The target was a bacterial acyl carrier protein, a member of a family of small helical proteins that carry growing acyl chains between enzymes.

Target sequence: MKGSLDNQFKKELKQLIIDSCDIPLSADDFDDTKPLFGPQSFANLDSLDALQIAMAVQKKYNVVINDSKELRRVSDSLNSFADFLKPE

Its binding site, a largely helical surface bordered by loops, was engaged by a nanobody (VHH).

Starting nanobody sequence: QVQLQESGGGLVQAGGSLRLSCAASGTPVSLNDMGWYRQAPGKEREFVAAIASFGFTTYADSVKGRFTISRDNAKNTVYLQMNSLKPEDTAVYYCAVLTLTSGGRILVSYWGQGTQVTVSS

Predicted complex (target, then binder):
Amino acid sequence: MKGSLDNQFKKELKQLIIDSCDIPLSADDFDDTKPLFGPQSFANLDSLDALQIAMAVQKKYNVVINDSKELRRVSDSLNSFADFLKPE
Amino acid sequence: QVQLQESGGGLVQAGGSLRLSCAASGTPVSLNDMGWYRQAPGKEREFVAAIASFGFTTYADSVKGRFTISRDNAKNTVYLQMNSLKPEDTAVYYCAVLTLTSGGRILVSYWGQGTQVTVSS
Repeated sequence: MKGSLDNQFKKELKQLIIDSCDIPLSADDFDDTKPLFGPQSFANLDSLDALQIAMAVQKKYNVVINDSKELRRVSDSLNSFADFLKPE
Repeated sequence: QVQLQESGGGLVQAGGSLRLSCAASGTPVSLNDMGWYRQAPGKEREFVAAIASFGFTTYADSVKGRFTISRDNAKNTVYLQMNSLKPEDTAVYYCAVLTLTSGGRILVSYWGQGTQVTVSS
């Protein structure tokens, strides 16, 4: 089951991002469709936040992201990021 | 015991380039998350660049496109290539070993001694 169709997986991923970036939101208030980075994002995350997410994702899911450009590309929404981390 | 020694700083004209080196001992740079920070007079130390042990790189917006972090595992050394230098890049530059806390936040585990970079106009 793709990550975007797995509500428990998405909830865990949202919490990981919230914790890594100290975002003052609950996972329940995290919009699945908004980008994580850039002017359309809900939190306006910076480069250190990107590092924290990349490290947390590698540690928890054993998935390697090579740089901030790749991270931005695969995380244009929580749903996209979930599918990237759990493609099936 | 972990020790970090920066070198390569100096005086350079605006538009110029420098390469900073951070020689590590007591731990392999290949197994650590490594970063560069800088501190201008009267300001707090700020993040510049990082390279995770698995190769992820990221940069502060103020240096993106001008600075490149890299490492040479055989020499146990991390580099910061600084191009198109500006007077606002003037600072003491510190190499750092980073740690991810259980809460997902980054802390600096070890600091280097620092190397001065001065960019004249």

Residues were numbered sequentially along each chain, not by an antibody scheme. Every structure and every effect on binding was a computer prediction, and none was measured.

The site centered on a target helix presenting L48, A50, L51, A54 and M55, along with the polar S47, Q52 and Q58. Target D19 to D22 formed an acidic flank, and V64 to R72 formed the other side. In the starting model, F54 and F56 of the binder's CDR2 lay against the central helix, while T57, T58 and Y59 made hydrogen bonds nearby. Binder D33 in CDR1 and L100 and I106 in CDR3 gathered around target M55, and framework F47 met target L48. This design was the initial running best.

The first variant was T58D, in CDR2. The threonine had rested against target S47 and hydrogen-bonded both to its backbone and to target S68. The variant was inferior by the score and was dropped. The aspartate still touched S47 and bonded to S68, but the bond to the S47 backbone was gone. New contacts elsewhere with target L51 and A56 did not compensate. A negative charge may have been costly to bury beside the hydrophobic helix face.

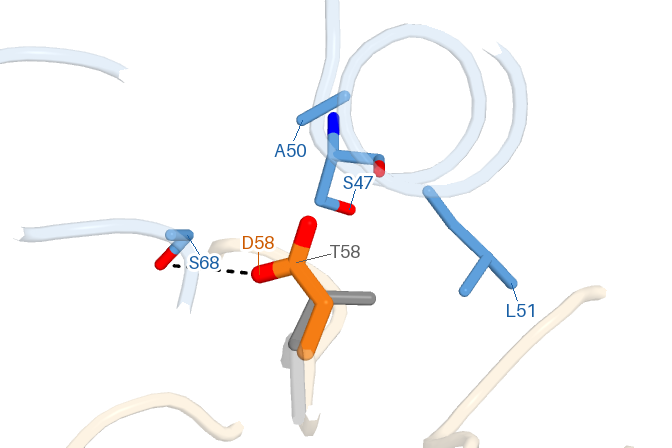
T58D beside target S47, A50, L51 and S68, with the old side chain in gray, the new one in orange and target residues in blue. The close-ups each come from a single predicted structure, whose polar contacts are dashed; the text goes by what most predictions agree on, which may be fewer bonds.

T58V replaced the same threonine, the partner of target S47 and S68, with a nonpolar residue of similar shape. By the score, it was comparable to the running best, which stayed in place. The valine lay against target S47 and L51 without either hydrogen bond. Binder T57 also lost its backbone bonds to target N66 and S68, while binder R105 gained a salt bridge to target D22. Gains may have offset losses, and a compact, uncharged side chain seemed to matter more here than the hydroxyl.

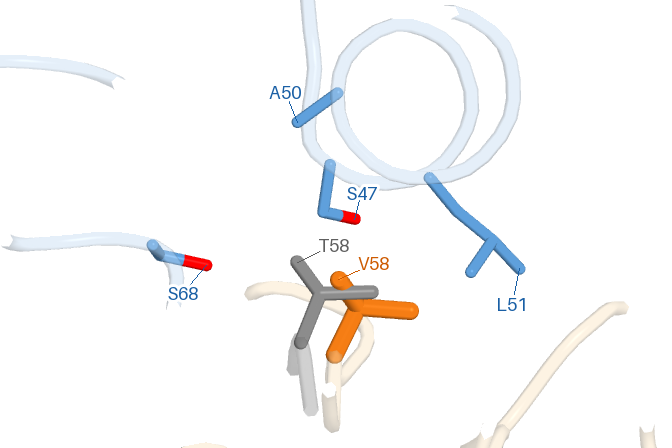
T58V shown with target S47, A50, L51 and S68.

F56Y added a hydroxyl to the CDR2 ring that sat among target A50, L51, A54, I65, N66, D67, S68 and L71. The score was essentially unchanged, and phenylalanine was retained. Tyrosine kept all of these neighbors except target A50, although binder T57 lost its backbone hydrogen bonds. The pocket apparently accepted either aromatic ring, with no net benefit from the hydroxyl.

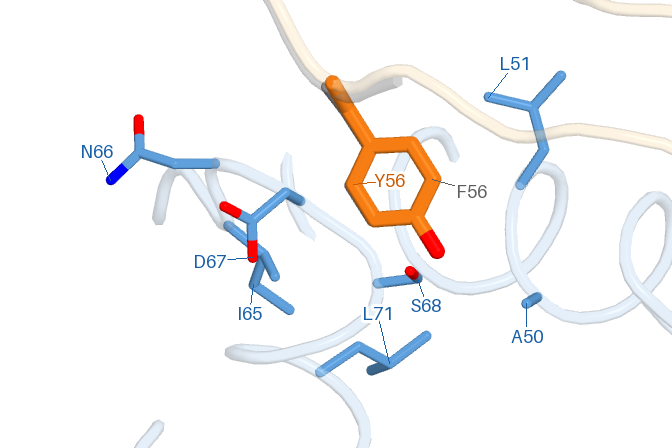
F56Y among target A50, L51, I65, N66, D67, S68 and L71.

In CDR3, G104A put a methyl group on a glycine that had only grazed target S20 and Q52. This proved inferior by the score. The alanine's backbone hydrogen-bonded to target Q52, but binder I106 lost its own backbone bond to that residue. The exchange suggested that even a small side chain shifted how the loop sat on the target.

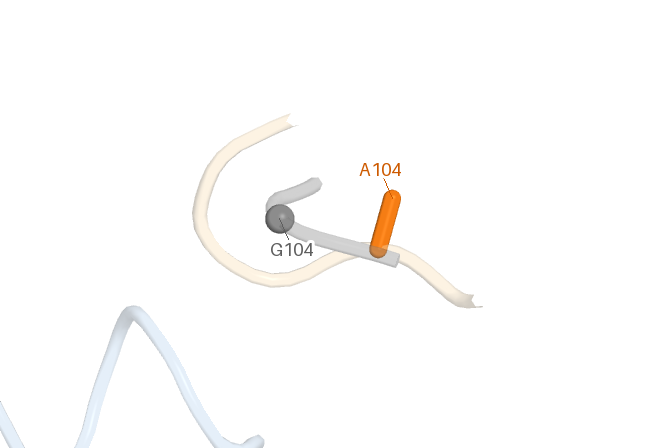
G104A, with the old binder laid onto the new pose and no target residue close enough to be drawn.

D33Y introduced an aromatic ring into CDR1, where the aspartate had lain against target M55. The variant was far inferior by the score. No reliable binding pose was predicted, so its contacts could not be read. One possibility was that tyrosine was too large for a space already shared with the other binder residues around M55.

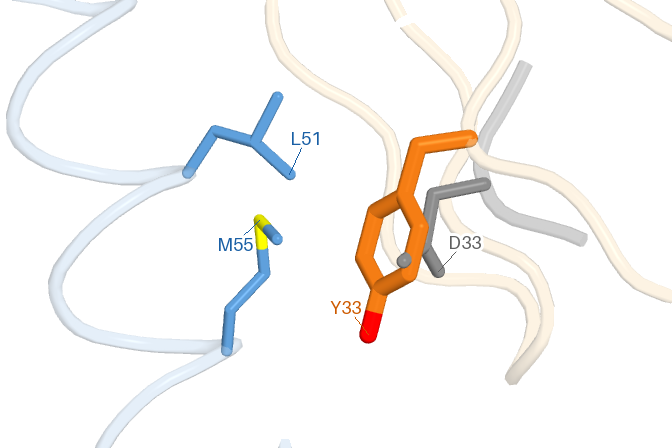
D33Y shown with target L51 and M55.

G103V changed a CDR3 glycine lying just within reach of target D19 and S20. It came out level with the running best and was not kept. The valine made the same marginal contact as the glycine. There seemed to be room for a side chain here, but little for a short hydrophobic one to engage.

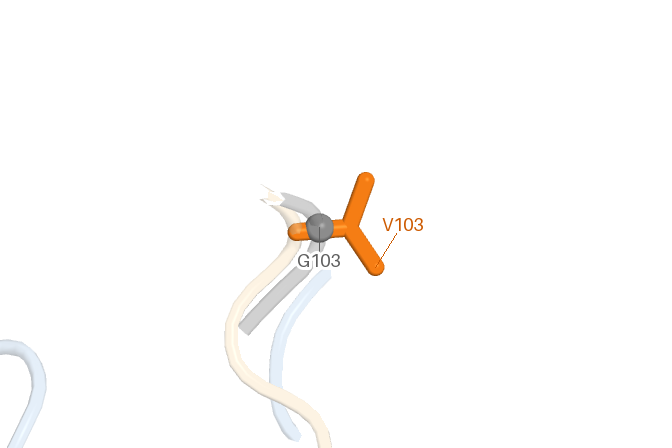
G103V, with no target residue near enough to be drawn.

I106V shortened a CDR3 side chain that had pressed on target L51, Q52 and M55, at a position whose backbone also hydrogen-bonded to Q52. The variant was superior by the score and became the running best. Valine preserved all those interactions, and binder A50 came into contact with target L51. Removing a little bulk may have let the binder settle closer to the helix while keeping the same branched, hydrophobic character.

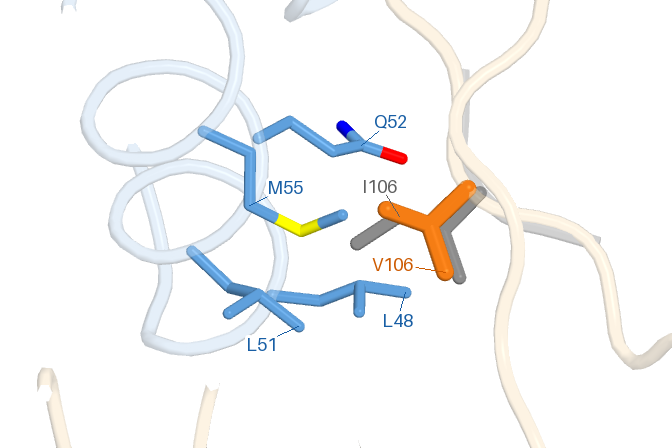
I106V against target L48, L51, Q52 and M55.

On the I106V background, G103R placed a long, positively charged side chain where glycine had skimmed target D19 and S20. By the score it was superior, making I106V/G103R the running best. The arginine lay against target D19 and formed salt bridges with D19 and D22. Since valine had made no difference at this position, the gain probably came from having both the reach and the charge to pair with the acidic flank.

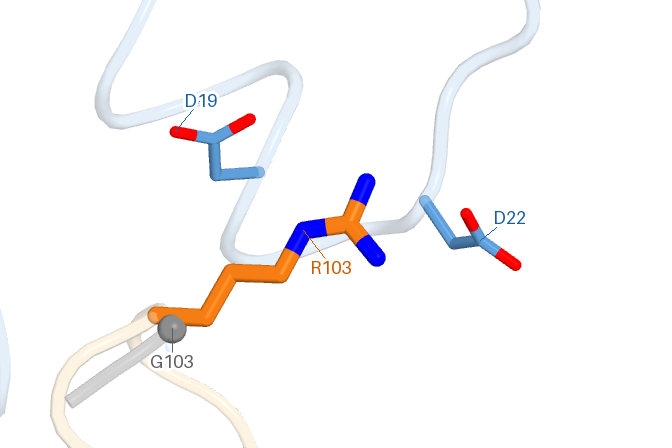
G103R shown with target D19 and D22.

R105K exchanged one basic CDR3 residue for another. In the running best, this arginine touched target S20 and hydrogen-bonded to its backbone. The score hardly distinguished the two designs, so arginine stayed. Lysine contacted target S20, D22 and Q52 and formed a salt bridge with D22, while binder R103 lost its bridge to target D19. One charge pair appeared to have been traded for another.

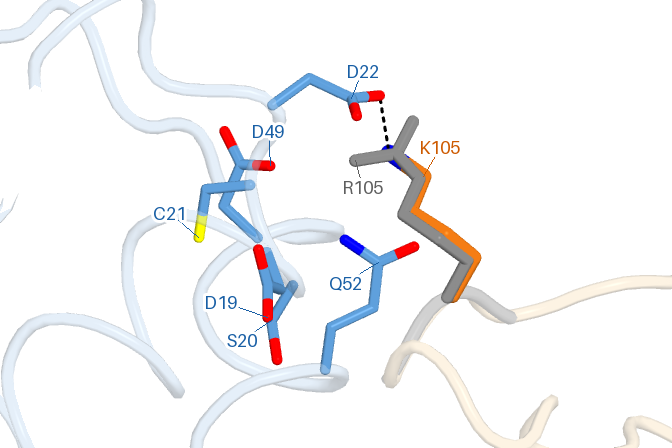
R105K beside target D19, S20, C21, D22, D49 and Q52.

L31N put a polar residue in place of a CDR1 leucine that had no persistent contact with the target. The variant was on a par with the running best and was not carried forward. Asparagine found no lasting partner either, consistent with a position outside the working interface.

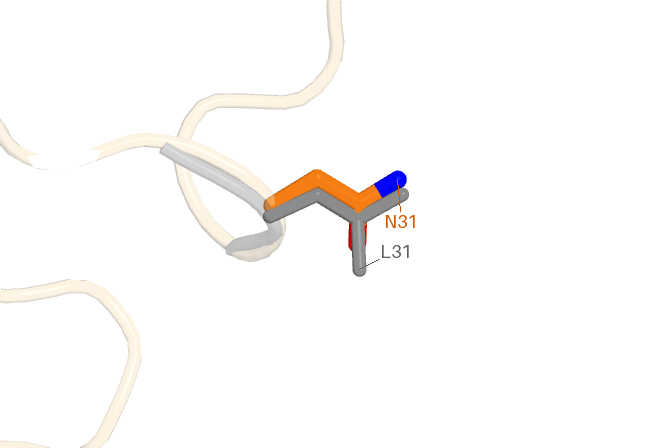
L31N, with no target residue close enough to appear.

G55R replaced the CDR2 glycine between binder F54 and F56, which had brushed target N66. The result was inferior by the score. Arginine also did no more than brush N66, so the contacts did not explain the decline. Glycine may have allowed a backbone turn that suited the neighboring rings.

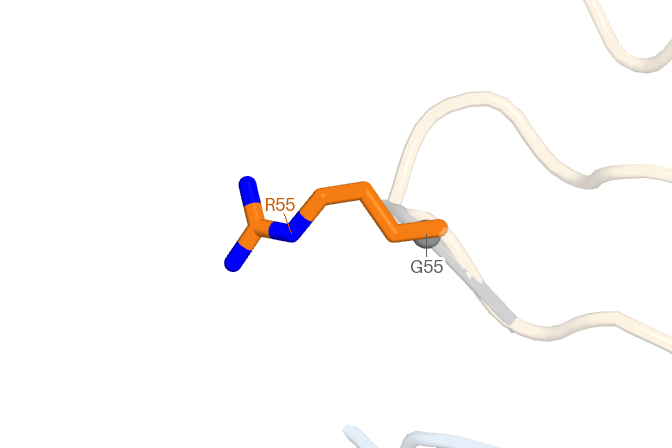
G55R, with no target residue within drawing distance.

L100A trimmed the CDR3 leucine that had rested on target M55. By the score, this variant was far inferior to the running best. Alanine still touched M55, and binder G104 gained a backbone bond to target Q52, but binder A50, F54 and R103 lost their packing against target L51, V64 and D19, respectively. Such scattered losses suggested that the leucine's bulk helped seat the whole binder.

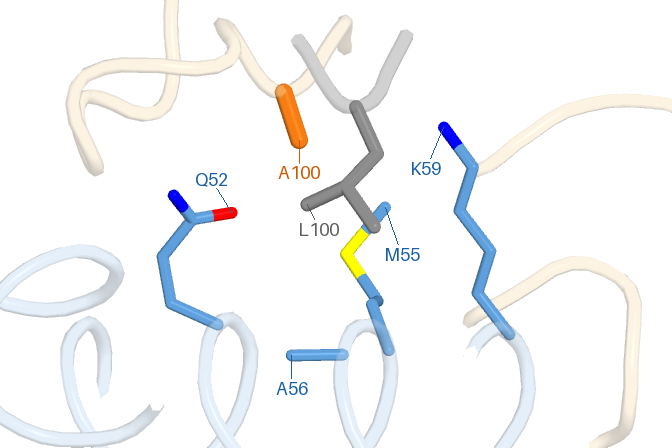
L100A shown with target Q52, M55, A56 and K59.

F56I substituted a branched aliphatic side chain for the ring lodged between the target's central helix and its I65 to L71 segment. It was inferior by a wide margin. Isoleucine kept target A54, N66, D67 and S68 but no longer reached A50, L51, I65 or L71. Hydrogen bonds from binder T57 to target N66 and from binder T58 to target S68 also disappeared. Together with the tolerance of tyrosine, this implied that an aromatic ring was needed to fill the hydrophobic part of the pocket.

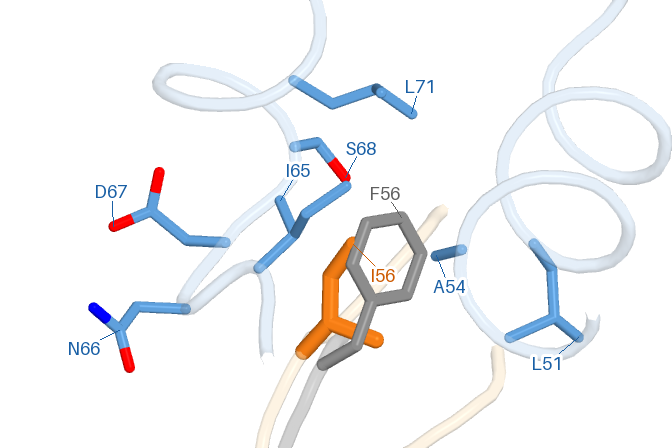
F56I among target L51, A54, I65, N66, D67, S68 and L71.

L100P put proline in place of the leucine on target M55. The score ranked it far inferior. Proline maintained contact with M55, but binder A50 and F54 parted from target L51 and V64, as they had with alanine, and binder T58 lost its bond to target S68. Both replacements probably lacked leucine's reach, and proline may also have constrained the loop. Simply touching M55 was evidently not enough.

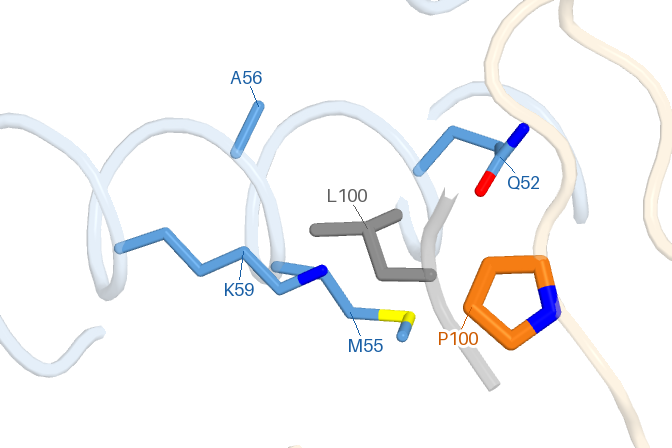
L100P beside target Q52, M55, A56 and K59.

A50L enlarged the binder's CDR2 alanine, which touched target L51 in the running best. This variant was greatly inferior by the score, and the complex could not be modeled with confidence. Although leucine matched the hydrophobic surface chemically, the gap may have had room for little more than a methyl group.

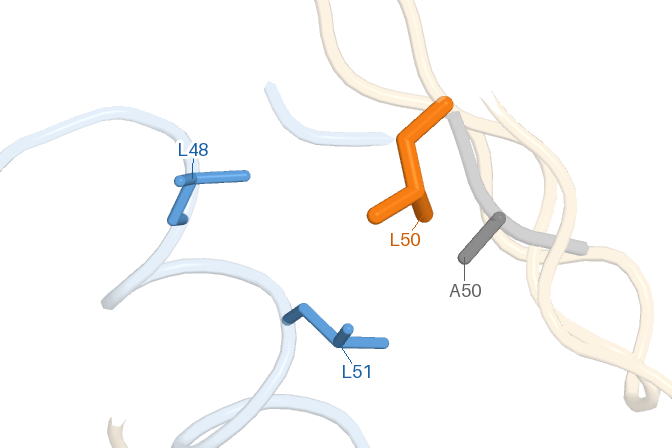
Binder A50L shown with target L48 and L51.

F54V removed the CDR2 ring that had spread across target A54, M55, Q58 and V64. The outcome was far inferior by the score. Valine reached only Q58, and binder R103 no longer lay against target D19. The likely cost was the loss of a broad hydrophobic contact that a short side chain could not supply.

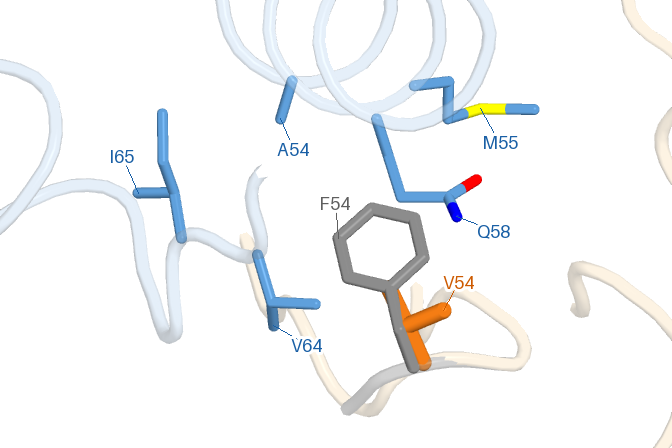
F54V beside target A54, M55, Q58, V64 and I65.

G104Q gave a long polar side chain to the glycine that lightly touched target S20 and Q52. By the score, it was much inferior to the running best. Glutamine made contact with target S20 and A56, but neighboring binder R103 lost both its packing and its salt bridge with target D19. Making room for the side chain seemed to have displaced the loop from a more useful position.

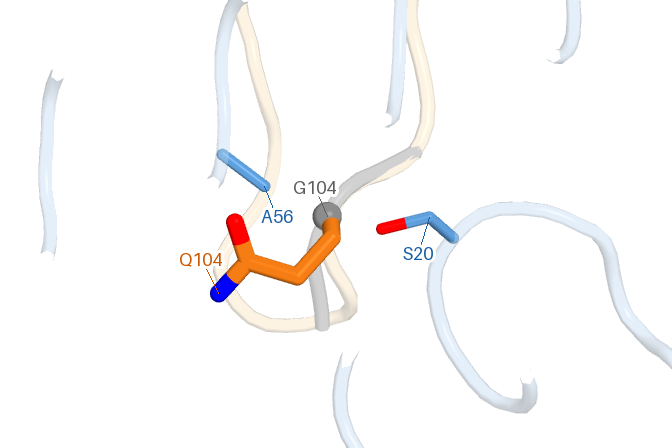
G104Q shown with target S20 and A56.

R105S placed a small neutral residue where arginine had contacted target S20 and bonded to its backbone. The variant was inferior by the score. Serine only grazed target S20 and Q52. Binder R103 gained a backbone bond to S20 but lost its packing on target D19, and binder T58 lost its packing on target S47. Given that lysine had been tolerated, length, positive charge or both probably mattered beside the acidic flank.

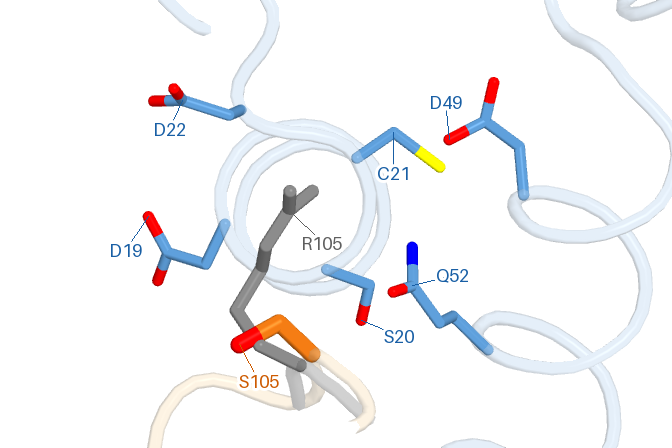
R105S beside target D19, S20, C21, D22, D49 and Q52.

G104H introduced a ring at the glycine that skirted target S20 and Q52. It was far inferior by the score. The backbones of binder H104 and T101 bonded to target Q52, and binder L100 gained target L51 and Q52. However, binder D33, A50 and F54 lost target M55, L51 and V64, respectively. Alanine, glutamine and histidine had all been unfavorable here, the larger ones more so, suggesting that the loop depended on glycine's small size or flexibility.

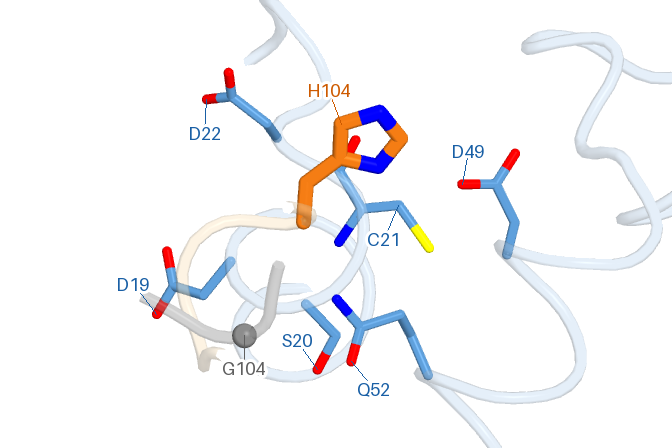
G104H, with the old binder laid onto the new pose, beside target D19, S20, C21, D22, D49 and Q52.

The overall best design was I106V/G103R. It was superior to the starting nanobody by the score, and its interface was predicted with confidence.

Final sequence: QVQLQESGGGLVQAGGSLRLSCAASGTPVSLNDMGWYRQAPGKEREFVAAIASFGFTTYADSVKGRFTISRDNAKNTVYLQMNSLKPEDTAVYYCAVLTLTSRGRVLVSYWGQGTQVTVSS

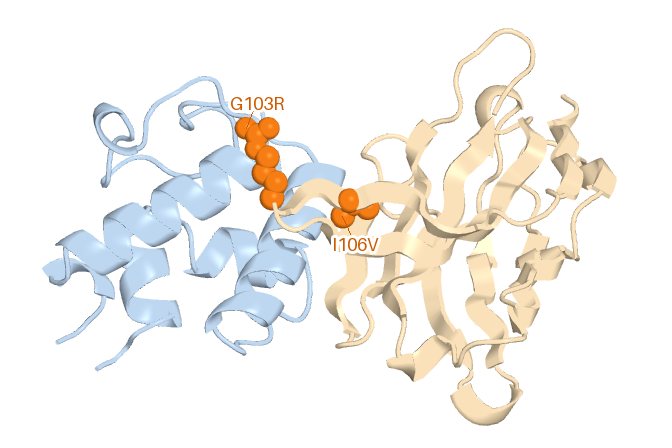
The final complex, with the target in pale blue, the binder in pale orange and the substituted side chains R103 and V106 as orange spheres.

Taken together, the predictions favored a binder that fitted closely around target L51 and M55 and offered positive charge to target D19 and D22. In the binder's CDR2, this meant aromatic rings at 54 and 56, with tyrosine tolerated at 56, a small alanine at 50, and an uncharged threonine or valine at 58. In CDR3, it meant the full bulk of leucine at 100, valine in preference to isoleucine at 106, arginine at 103, and arginine or lysine at 105.

The predictions disfavored crowding binder positions 33 and 50, shortening the side chains at 54, 56, 100 or 105, and placing an acid at 58. They also favored keeping the glycines at 55 and 104, even though those hardly touched the target. Added size improved predicted binding only at binder position 103, where there appeared to be both room for a side chain and an opposite charge within reach.